# Antibody mutations at a helical site on quinol monooxygenase

An arginine near the end of a helix stood out in this site on quinol monooxygenase, contacted by both chains of the starting antibody Fv.

Target sequence: MSDSVVAVVTFRPLPGRGPEVVELLAPIIAGVHEEPGCLLYALNEASDGSFWFVEKWATAADAERHSRSSPALPVLAERLSPLLEGVPVIVQGVAHPLGDPVKGAL

Starting design: VH: QVQLQQSGPELEKPGASVKISCKASGYTFTDDEMNWVKQSHGKSLEWIGLIFPDPGITSYNQKFRGKATLTVDKSSSTAYMDLLSLTSEDSAVYFCARATYDDGAMDYWGSGTPVTVSS VL: DIELTQSPAIMSASPGEKVTMTCSASSSVNSVHWYQQKSGTSPKRWIYDTSKLASGVPGRFSGSGSGNSYSLTISSVEAEDDATYYCQQIKNVISTFGSGTKVEIK

Predicted starting complex, target first:
Amino acid sequence: MSDSVVAVVTFRPLPGRGPEVVELLAPIIAGVHEEPGCLLYALNEASDGSFWFVEKWATAADAERHSRSSPALPVLAERLSPLLEGVPVIVQGVAHPLGDPVKGAL
Amino acid sequence: QVQLQQSGPELEKPGASVKISCKASGYTFTDDEMNWVKQSHGKSLEWIGLIFPDPGITSYNQKFRGKATLTVDKSSSTAYMDLLSLTSEDSAVYFCARATYDDGAMDYWGSGTPVTVSS
Amino acid sequence: DIELTQSPAIMSASPGEKVTMTCSASSSVNSVHWYQQKSGTSPKRWIYDTSKLASGVPGRFSGSGSGNSYSLTISSVEAEDDATYYCQQIKNVISTFGSGTKVEIK
């Protein structure tokens, strides 16, 4: 059995471009939710204007397929990247579900 | 019995354009990616790009941006590649190849379309 | 972009010999695929996901590797193995082929 994969992706829009980023990402997020093994793909906005995704994938193979072959990636590379300061930072890891199985796991 | 049937050989002059077809059968056309690969005589394989047939999202090798354009006609299960502004460097055999989402490997290939650009 | 360098470019072998060819990536990749191509024909998927044999591929073939170094081995070559072998990788929906290793059986 493969363990689930969790990731956090952070990025910052160019000044004033936050609403444009949200509008662009809406249909992309909907598409990613249809990908095999996508358990969570959720956009969040911090008070300082930065954004972060929380992602959960059912298996390492599902996460790898997303990073290799997702139709979202060419669209993000072409349309999202010009709206950002720098490049997104990705942190991927293994979950340690503790306590309540719903509250303590992503 | 997946099959990829490519259009026949092309002979063109420099500066012309050509459109190559690849008709797919034996699988659900919109489920998998269609790749295009160039092979010049006596040379290695070069990946040109791919298309996701629904909704038509493309990814290109940067070398081929502006040279190749990939499209599909979903109703006929046919992929197309347009090559623009032909030069003698475009003379090659061009393959279409299906890849699955599971591994990205090209498991079925067309027989290739030779393109010859007169010098 | 990731470059794949195959070595050697050309090799000769006699029936029964063990041969090994390599595929080196300019940066780390998750897996490679291998294709066999005989003169005048289309390539055929031969080994996928680094080590899995495609249907109908003889058991004398094997693949291995990780990171930026991968290999294809034929434990005891046969005349029908005379072909060119190409490696391939995919990352971020961008694919790259290696330059090929031509195996000549004498």

Numbering ran sequentially along each chain rather than by an antibody scheme. Structures and outcomes alike were computed, so each verdict came from a modelled interface and not from an assay.

That arginine, target R68, lay against light I90 and hydrogen-bonded with the backbones of heavy D102 and light V93. Nearby, heavy Y101 rested on target R65 and S69, and light N30 hydrogen-bonded to target E64. Heavy F52, I57 and S59 covered a nonpolar patch formed by target P71, P74 and V75. Each step was made from the running best and compared with it.

## The heavy-chain loops and the proline patch

Step 1, heavy I57V, was predicted to be tolerated, with no clear gain. Valine, one carbon smaller, kept contact with target P74 and V75 but no longer reached P71, suggesting that this extra reach mattered little. The starting design remained the running best.

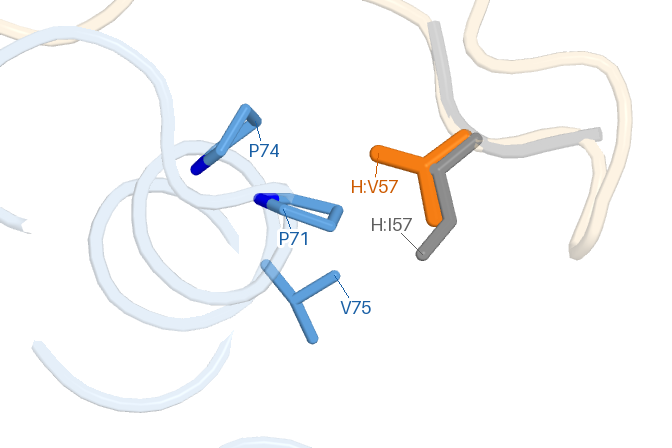
Heavy I57V is shown with the old side chain in gray, the new one in orange, and target P71, P74 and V75 in blue. Dashes in these pictures mark polar contacts in a single prediction; the description keeps to bonds found in a majority of the models.

With heavy G104Q in step 2, predicted affinity fell. Glycine had only grazed target R68, whereas glutamine lay against R68 and S69 and hydrogen-bonded to S69. Light S31 gained a hydrogen bond to target R68, but the heavy D102 backbone lost its own. The added bulk may have disturbed the fit around the arginine, and the mutation was dropped.

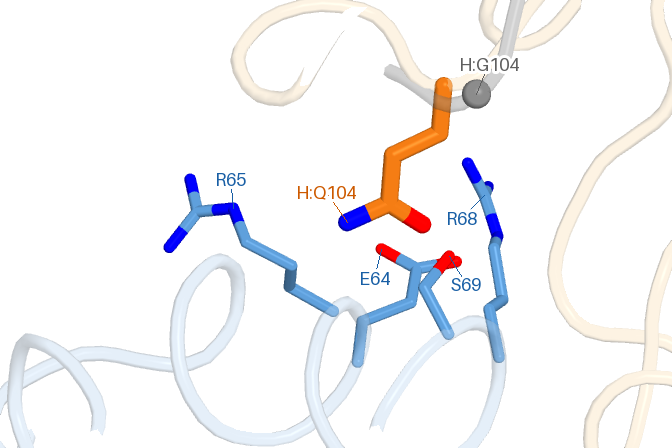
Heavy G104Q is shown with target E64, R65, R68 and S69.

Step 3 combined heavy E33T/Y101N/D102T with light V93T and was predicted to bind more weakly. Heavy N101 scarcely reached target R65, where tyrosine had covered both R65 and S69, and heavy T33 made no steady contact. Light T93 lost target L73, although it and heavy T102 kept their backbone bonds to target R68. Reduced packing was a plausible cause, but no mutation was isolated and none was kept.

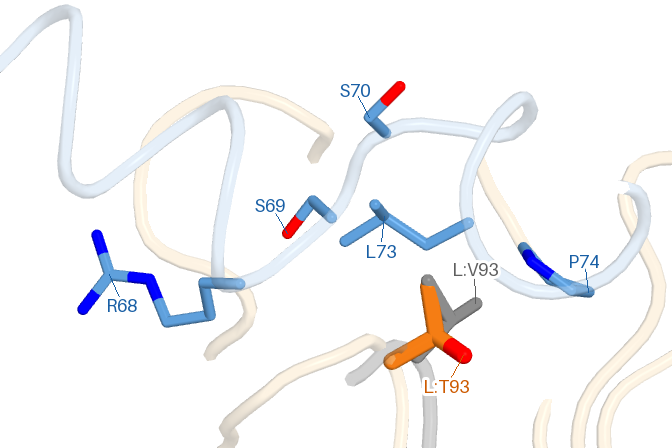
Light V93T is shown with target R68, S69, S70, L73 and P74.

Heavy E33D/F52R/I57V/D102S, in step 4, was expected to be a far weaker binder and was discarded. It could not be placed reliably on the target, so its contacts were unknown. Putting a charge where heavy F52 had met the nonpolar ring of target P71 may have contributed.

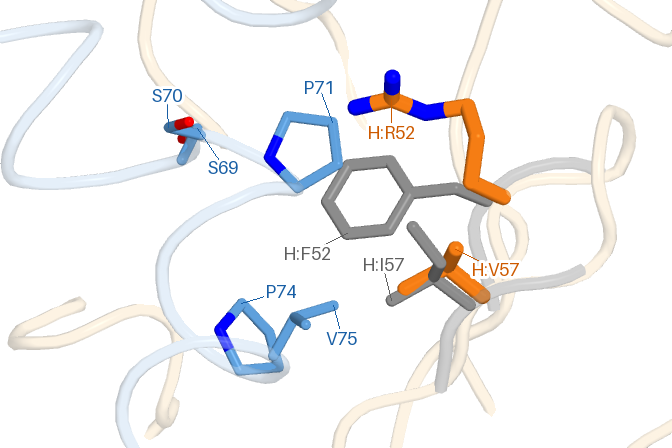
Heavy F52R/I57V is laid onto the earlier pose beside target S69, S70, P71, P74 and V75.

## CDR-L3 and the surroundings of target R68 and S69

Step 5 paired heavy I57V with light K91V, and predicted affinity rose. Heavy V57 again covered target P74 and V75, while light position 91 traded a marginal contact with target R68 for one with S67. Elsewhere, heavy E33 and the heavy Y101 backbone gained hydrogen bonds to target S69. Light D49 formed a salt bridge with target R68, and light V93 lost its backbone bond to that arginine. Since heavy I57V alone had been neutral, light K91V appeared to make the difference here, perhaps indirectly. Both mutations entered the running best.

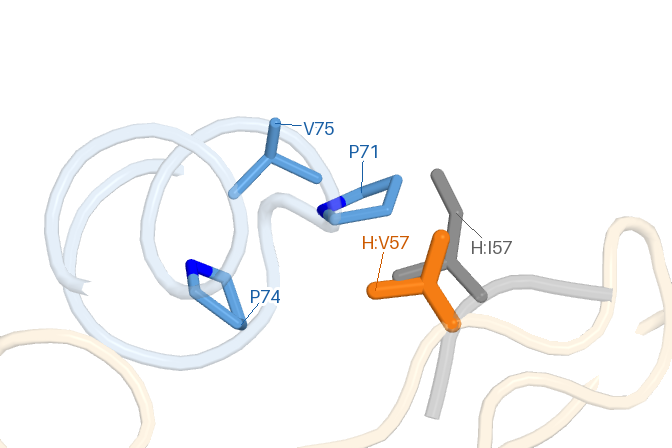
Heavy I57V is shown against target P71, P74 and V75.

In step 6, heavy F52N with light V91L was predicted to be severely damaging and was not retained. No dependable binding pose emerged. Heavy F52 had spanned target S69, S70 and P71, a surface that a small polar amide would probably cover poorly, though an effect of the light-chain leucine could not be excluded.

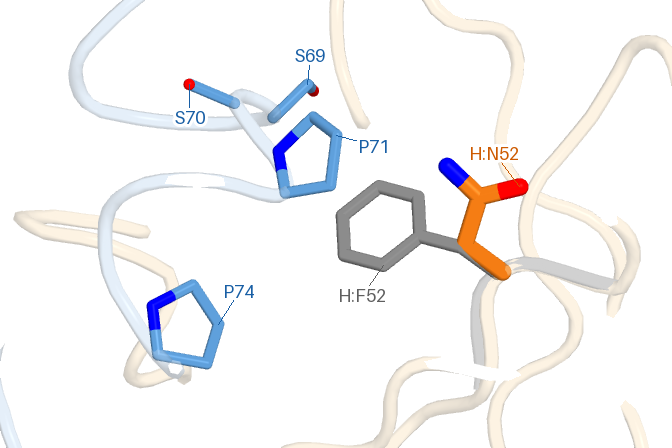
Heavy F52N is superimposed on the earlier pose with target S69, S70, P71 and P74.

Heavy G104S, in step 7, left predicted affinity about the same. Unlike glycine, serine lay firmly against target R68 and hydrogen-bonded to S69. Light N30 gained a bond to target E64, but the heavy Y101 backbone lost its bond to target S69. The small side chain seemed to fit more easily than glutamine while merely exchanging interactions, and the running best stood.

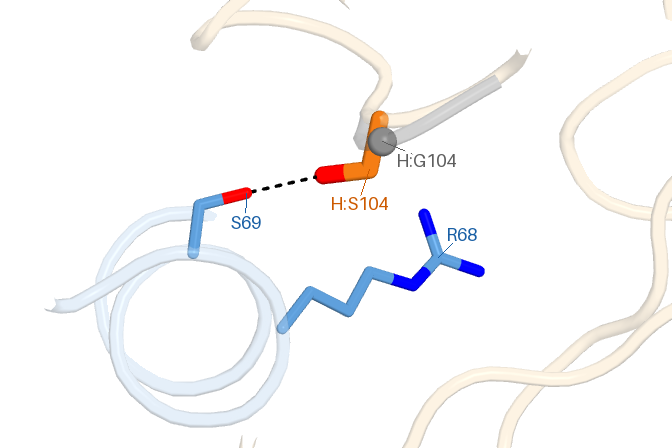
Heavy G104S is shown beside target R68 and S69.

Step 8 introduced heavy Y101T/D103V and light S31L/H33Y, a set predicted to be tolerated. Heavy T101 still contacted target R65 and S69 but lost P36, and its backbone bond moved from S69 to R68. Heavy V103 lost the backbone bond that aspartate had made to target R68, and the light D49 salt bridge disappeared. Light L31 gave up a bond to target R68 and leaned on E64, to which light N30 gained a hydrogen bond, while light Y33 only brushed the arginine. Gains and losses apparently balanced, and the set was not carried forward.

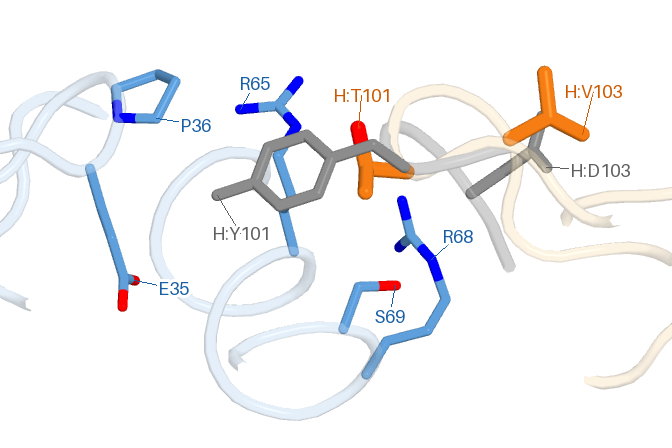
Heavy Y101T/D103V is shown with target E35, P36, R65, R68 and S69.

Heavy E33Q, in step 9, was predicted to bind more tightly and became the running best. Both glutamate and glutamine hydrogen-bonded to target S69, so no added contact explained the gain. A neutral amide may have been cheaper to shield from water than a carboxylate while still partnering the serine.

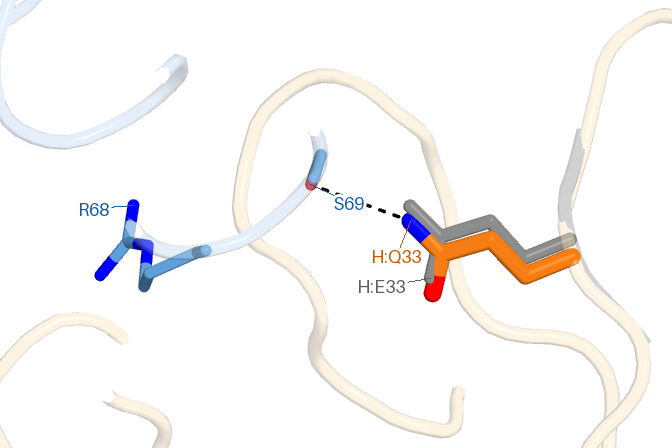
Heavy E33Q is shown next to target R68 and S69.

## CDR-H3 and CDR-L3 at target R65 and S67

Step 10 joined heavy F52L/Y101N/D102E to light N92Q, and predicted affinity fell sharply. The variant had no reliable pose and was set aside. In the running best, heavy F52 and Y101 supplied aromatic packing, heavy D102 formed a salt bridge with target R65, and light N92 hydrogen-bonded with the target S67 backbone. All were altered at once, so the loss could not be assigned.

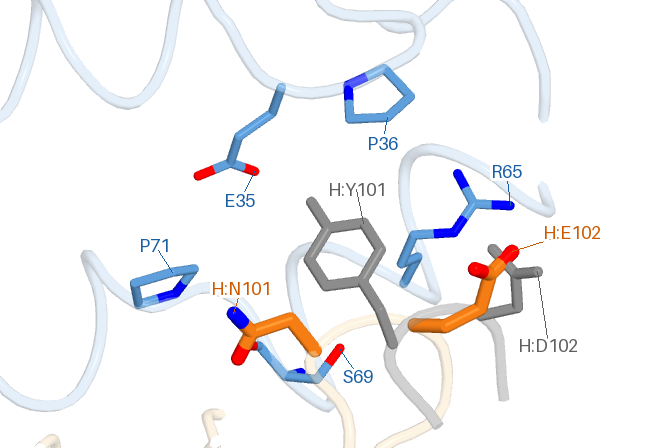
Heavy Y101N/D102E is shown with target E35, P36, R65, S69 and P71.

The single mutation heavy D102I, in step 11, was predicted to be damaging. Isoleucine made only glancing contact with target R65, losing both the salt bridge to it and the backbone hydrogen bond to target R68. This suggested that the carboxylate was useful beside these arginines, and aspartate stayed.

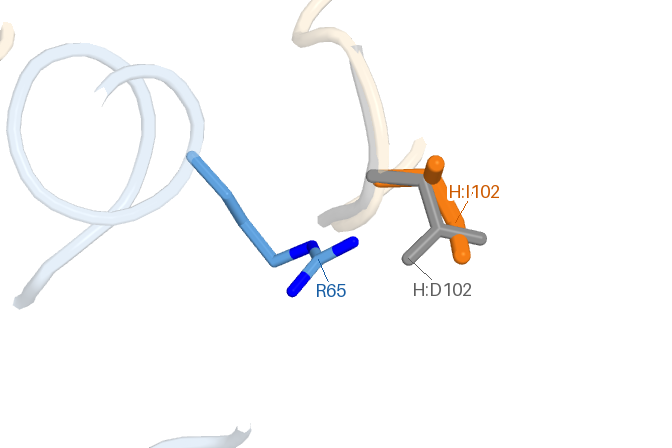
Heavy D102I is shown with target R65.

Step 12, heavy S59V/D102A with light N92Y/V93H, was expected to give a much weaker binder and was rejected. Its placement was too uncertain to read contacts from. Alanine removed the charge facing target R65, and two rings replaced the light-chain residues that had bonded to the target S67 backbone and touched L73. Lost charge pairing or crowding could have been responsible, as could the change at heavy S59 over target P74.

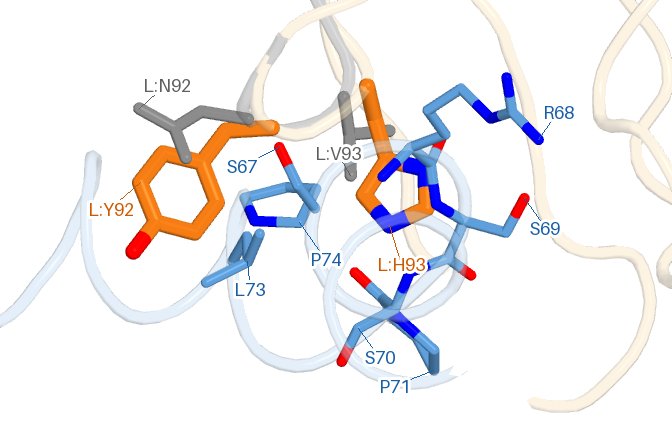
Light N92Y/V93H is laid onto the earlier pose near target S67 to P71, L73 and P74.

Heavy Y101D with light H33D/N92S/V93Q, in step 13, was predicted to bind far more weakly. No trustworthy complex was obtained, and the running best was unchanged. The set removed the ring lying on target P36 and R65 and put a polar side chain where light V93 had met target L73 and P74. Adding acids near the target's arginines was evidently not sufficient in this combination.

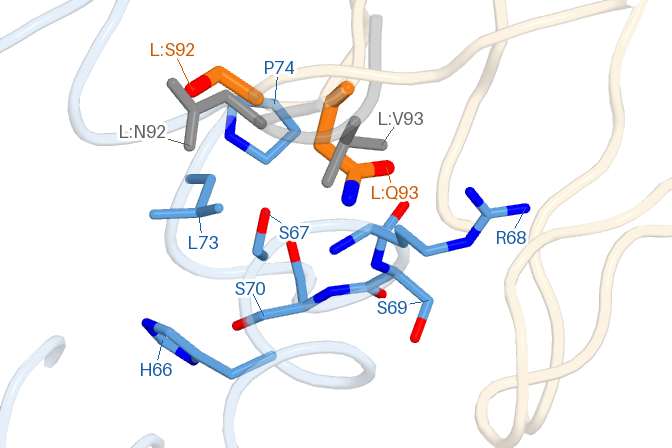
Light N92S/V93Q is shown with target H66 to S70, L73 and P74.

## The rim and centre of the interface

Step 14, heavy T58V, was predicted to be neutral and was not adopted. Threonine and valine are similar in shape, and each only skimmed target P74, consistent with the hydroxyl contributing little to the interface.

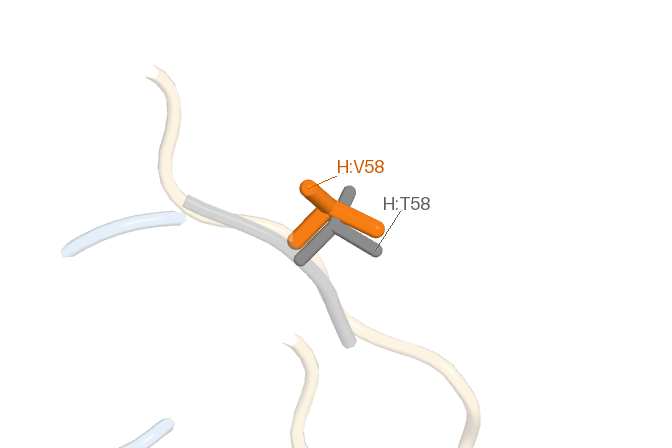
Heavy T58V is shown with no target residue close enough to be drawn.

In step 15, heavy T100D with light V91K left predicted affinity essentially level. Heavy position 100 stayed at the fringe of target S69, and light position 91 at the fringe of target S67. Restoring lysine carried no evident cost here, so either the aspartate compensated or the earlier benefit of valine depended on context. The running best kept heavy T100 and light V91.

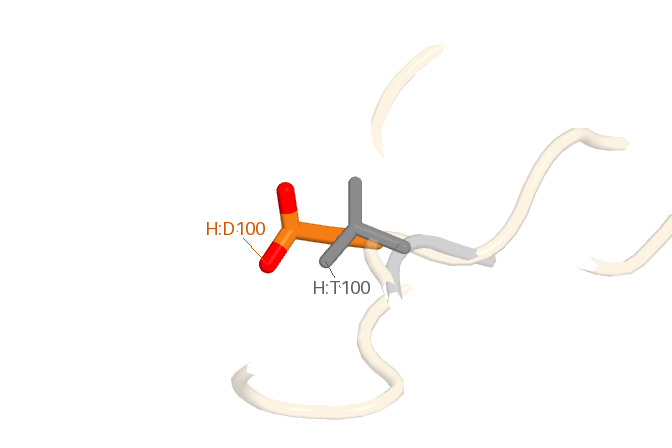
Heavy T100D is shown without target residues, none being near enough to draw.

For heavy Y101V with light V93R, in step 16, predicted affinity dropped steeply. The pair yielded no credible pose and was discarded. Light V93 had sat against target S69, L73 and P74, a largely nonpolar spot probably ill suited to a long, charged arginine. Losing the heavy-chain tyrosine may also have mattered, although threonine there had been tolerated within step 8.

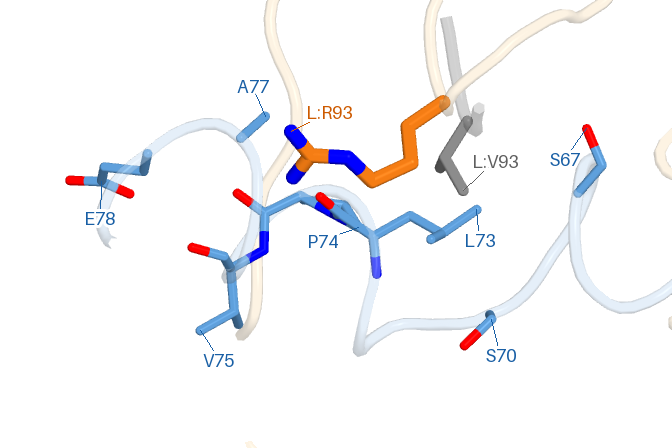
Light V93R is overlaid on the earlier pose with target S67, S70, L73, P74, V75, A77 and E78.

Step 17, heavy Y101L with light N92P, was predicted to be strongly damaging and was not kept. The binding geometry could not be established. Proline lacks an amide hydrogen and restricts the backbone, so it may have disrupted the main-chain pairing of light N92 with target S67. Its effect could not be separated from that of replacing the tyrosine over target P36, R65 and S69.

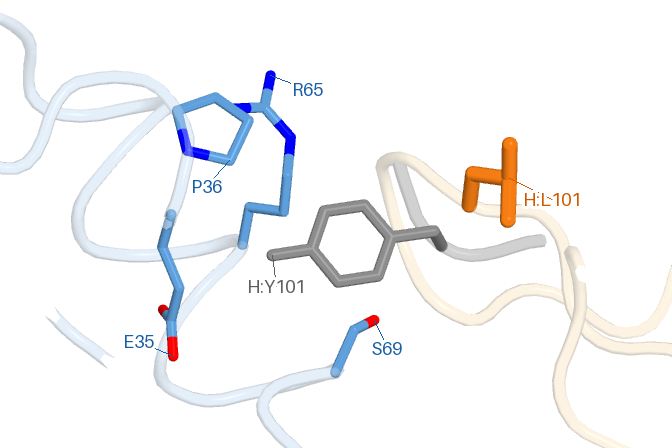
Heavy Y101L is laid onto the earlier pose beside target E35, P36, R65 and S69.

Step 18, heavy P55S/T58V/A99G with light S31N, was predicted to be advantageous and became the running best. Light S31 had only brushed target E64 and R68, whereas the longer asparagine hydrogen-bonded to E64. Heavy positions 55 and 99 made no steady target contact before or after, and heavy V58 remained peripheral to target P74. The new bond was the most visible explanation, but altered loop flexibility could also have contributed, and no variant separated these effects.

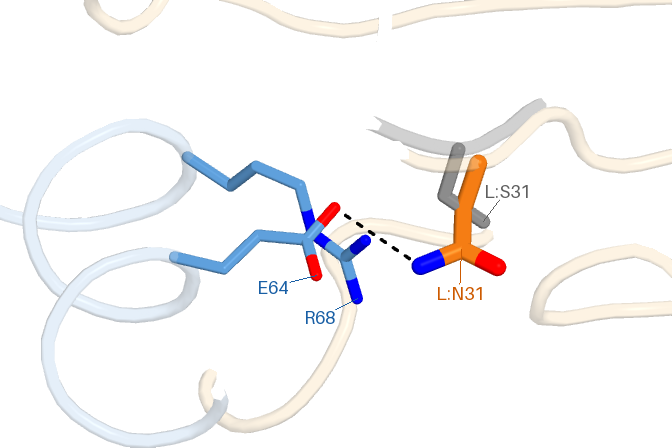
Light S31N is shown with target E64 and R68.

## The whole interface

The best design overall was: VH: QVQLQQSGPELEKPGASVKISCKASGYTFTDDQMNWVKQSHGKSLEWIGLIFPDSGVVSYNQKFRGKATLTVDKSSSTAYMDLLSLTSEDSAVYFCARGTYDDGAMDYWGSGTPVTVSS VL: DIELTQSPAIMSASPGEKVTMTCSASSSVNNVHWYQQKSGTSPKRWIYDTSKLASGVPGRFSGSGSGNSYSLTISSVEAEDDATYYCQQIVNVISTFGSGTKVEIK

It carried heavy E33Q/P55S/I57V/T58V/A99G and light S31N/K91V. Its interface was modelled with confidence, and it was predicted to bind far more tightly than the starting design.

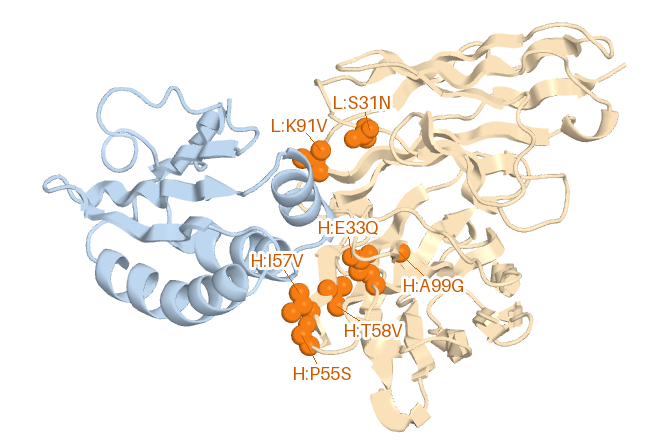
The final complex is shown with the target in pale blue, the binder in pale orange, and side chains that differ from the start as orange spheres.

Along the polar stretch from target E64 to S69, the predictions favored well-placed partners. These were an aspartate at heavy 102 for target R65 and a neutral amide at heavy 33 for target S69, each supported by a single mutation. Light D49, light I90 and the heavy D103 backbone held target R68, while light N31 offered a hydrogen-bond donor to target E64. Heavy Y101 covered target P36, R65 and S69, although threonine served in one combination.

Over target P71 to V75, the predictions favored nonpolar cover: an aromatic ring at heavy 52, valine or isoleucine at heavy 57, and a compact valine at light 93, whose backbone joined that of light N92 in pairing with target S67. Every variant that replaced heavy F52, light N92 or light V93 was predicted to bind more weakly, though always alongside other mutations. The predictions therefore favored leaving those residues intact, keeping heavy 104 as small as glycine or serine, and avoiding a hydrophobic replacement for the acid at heavy 102.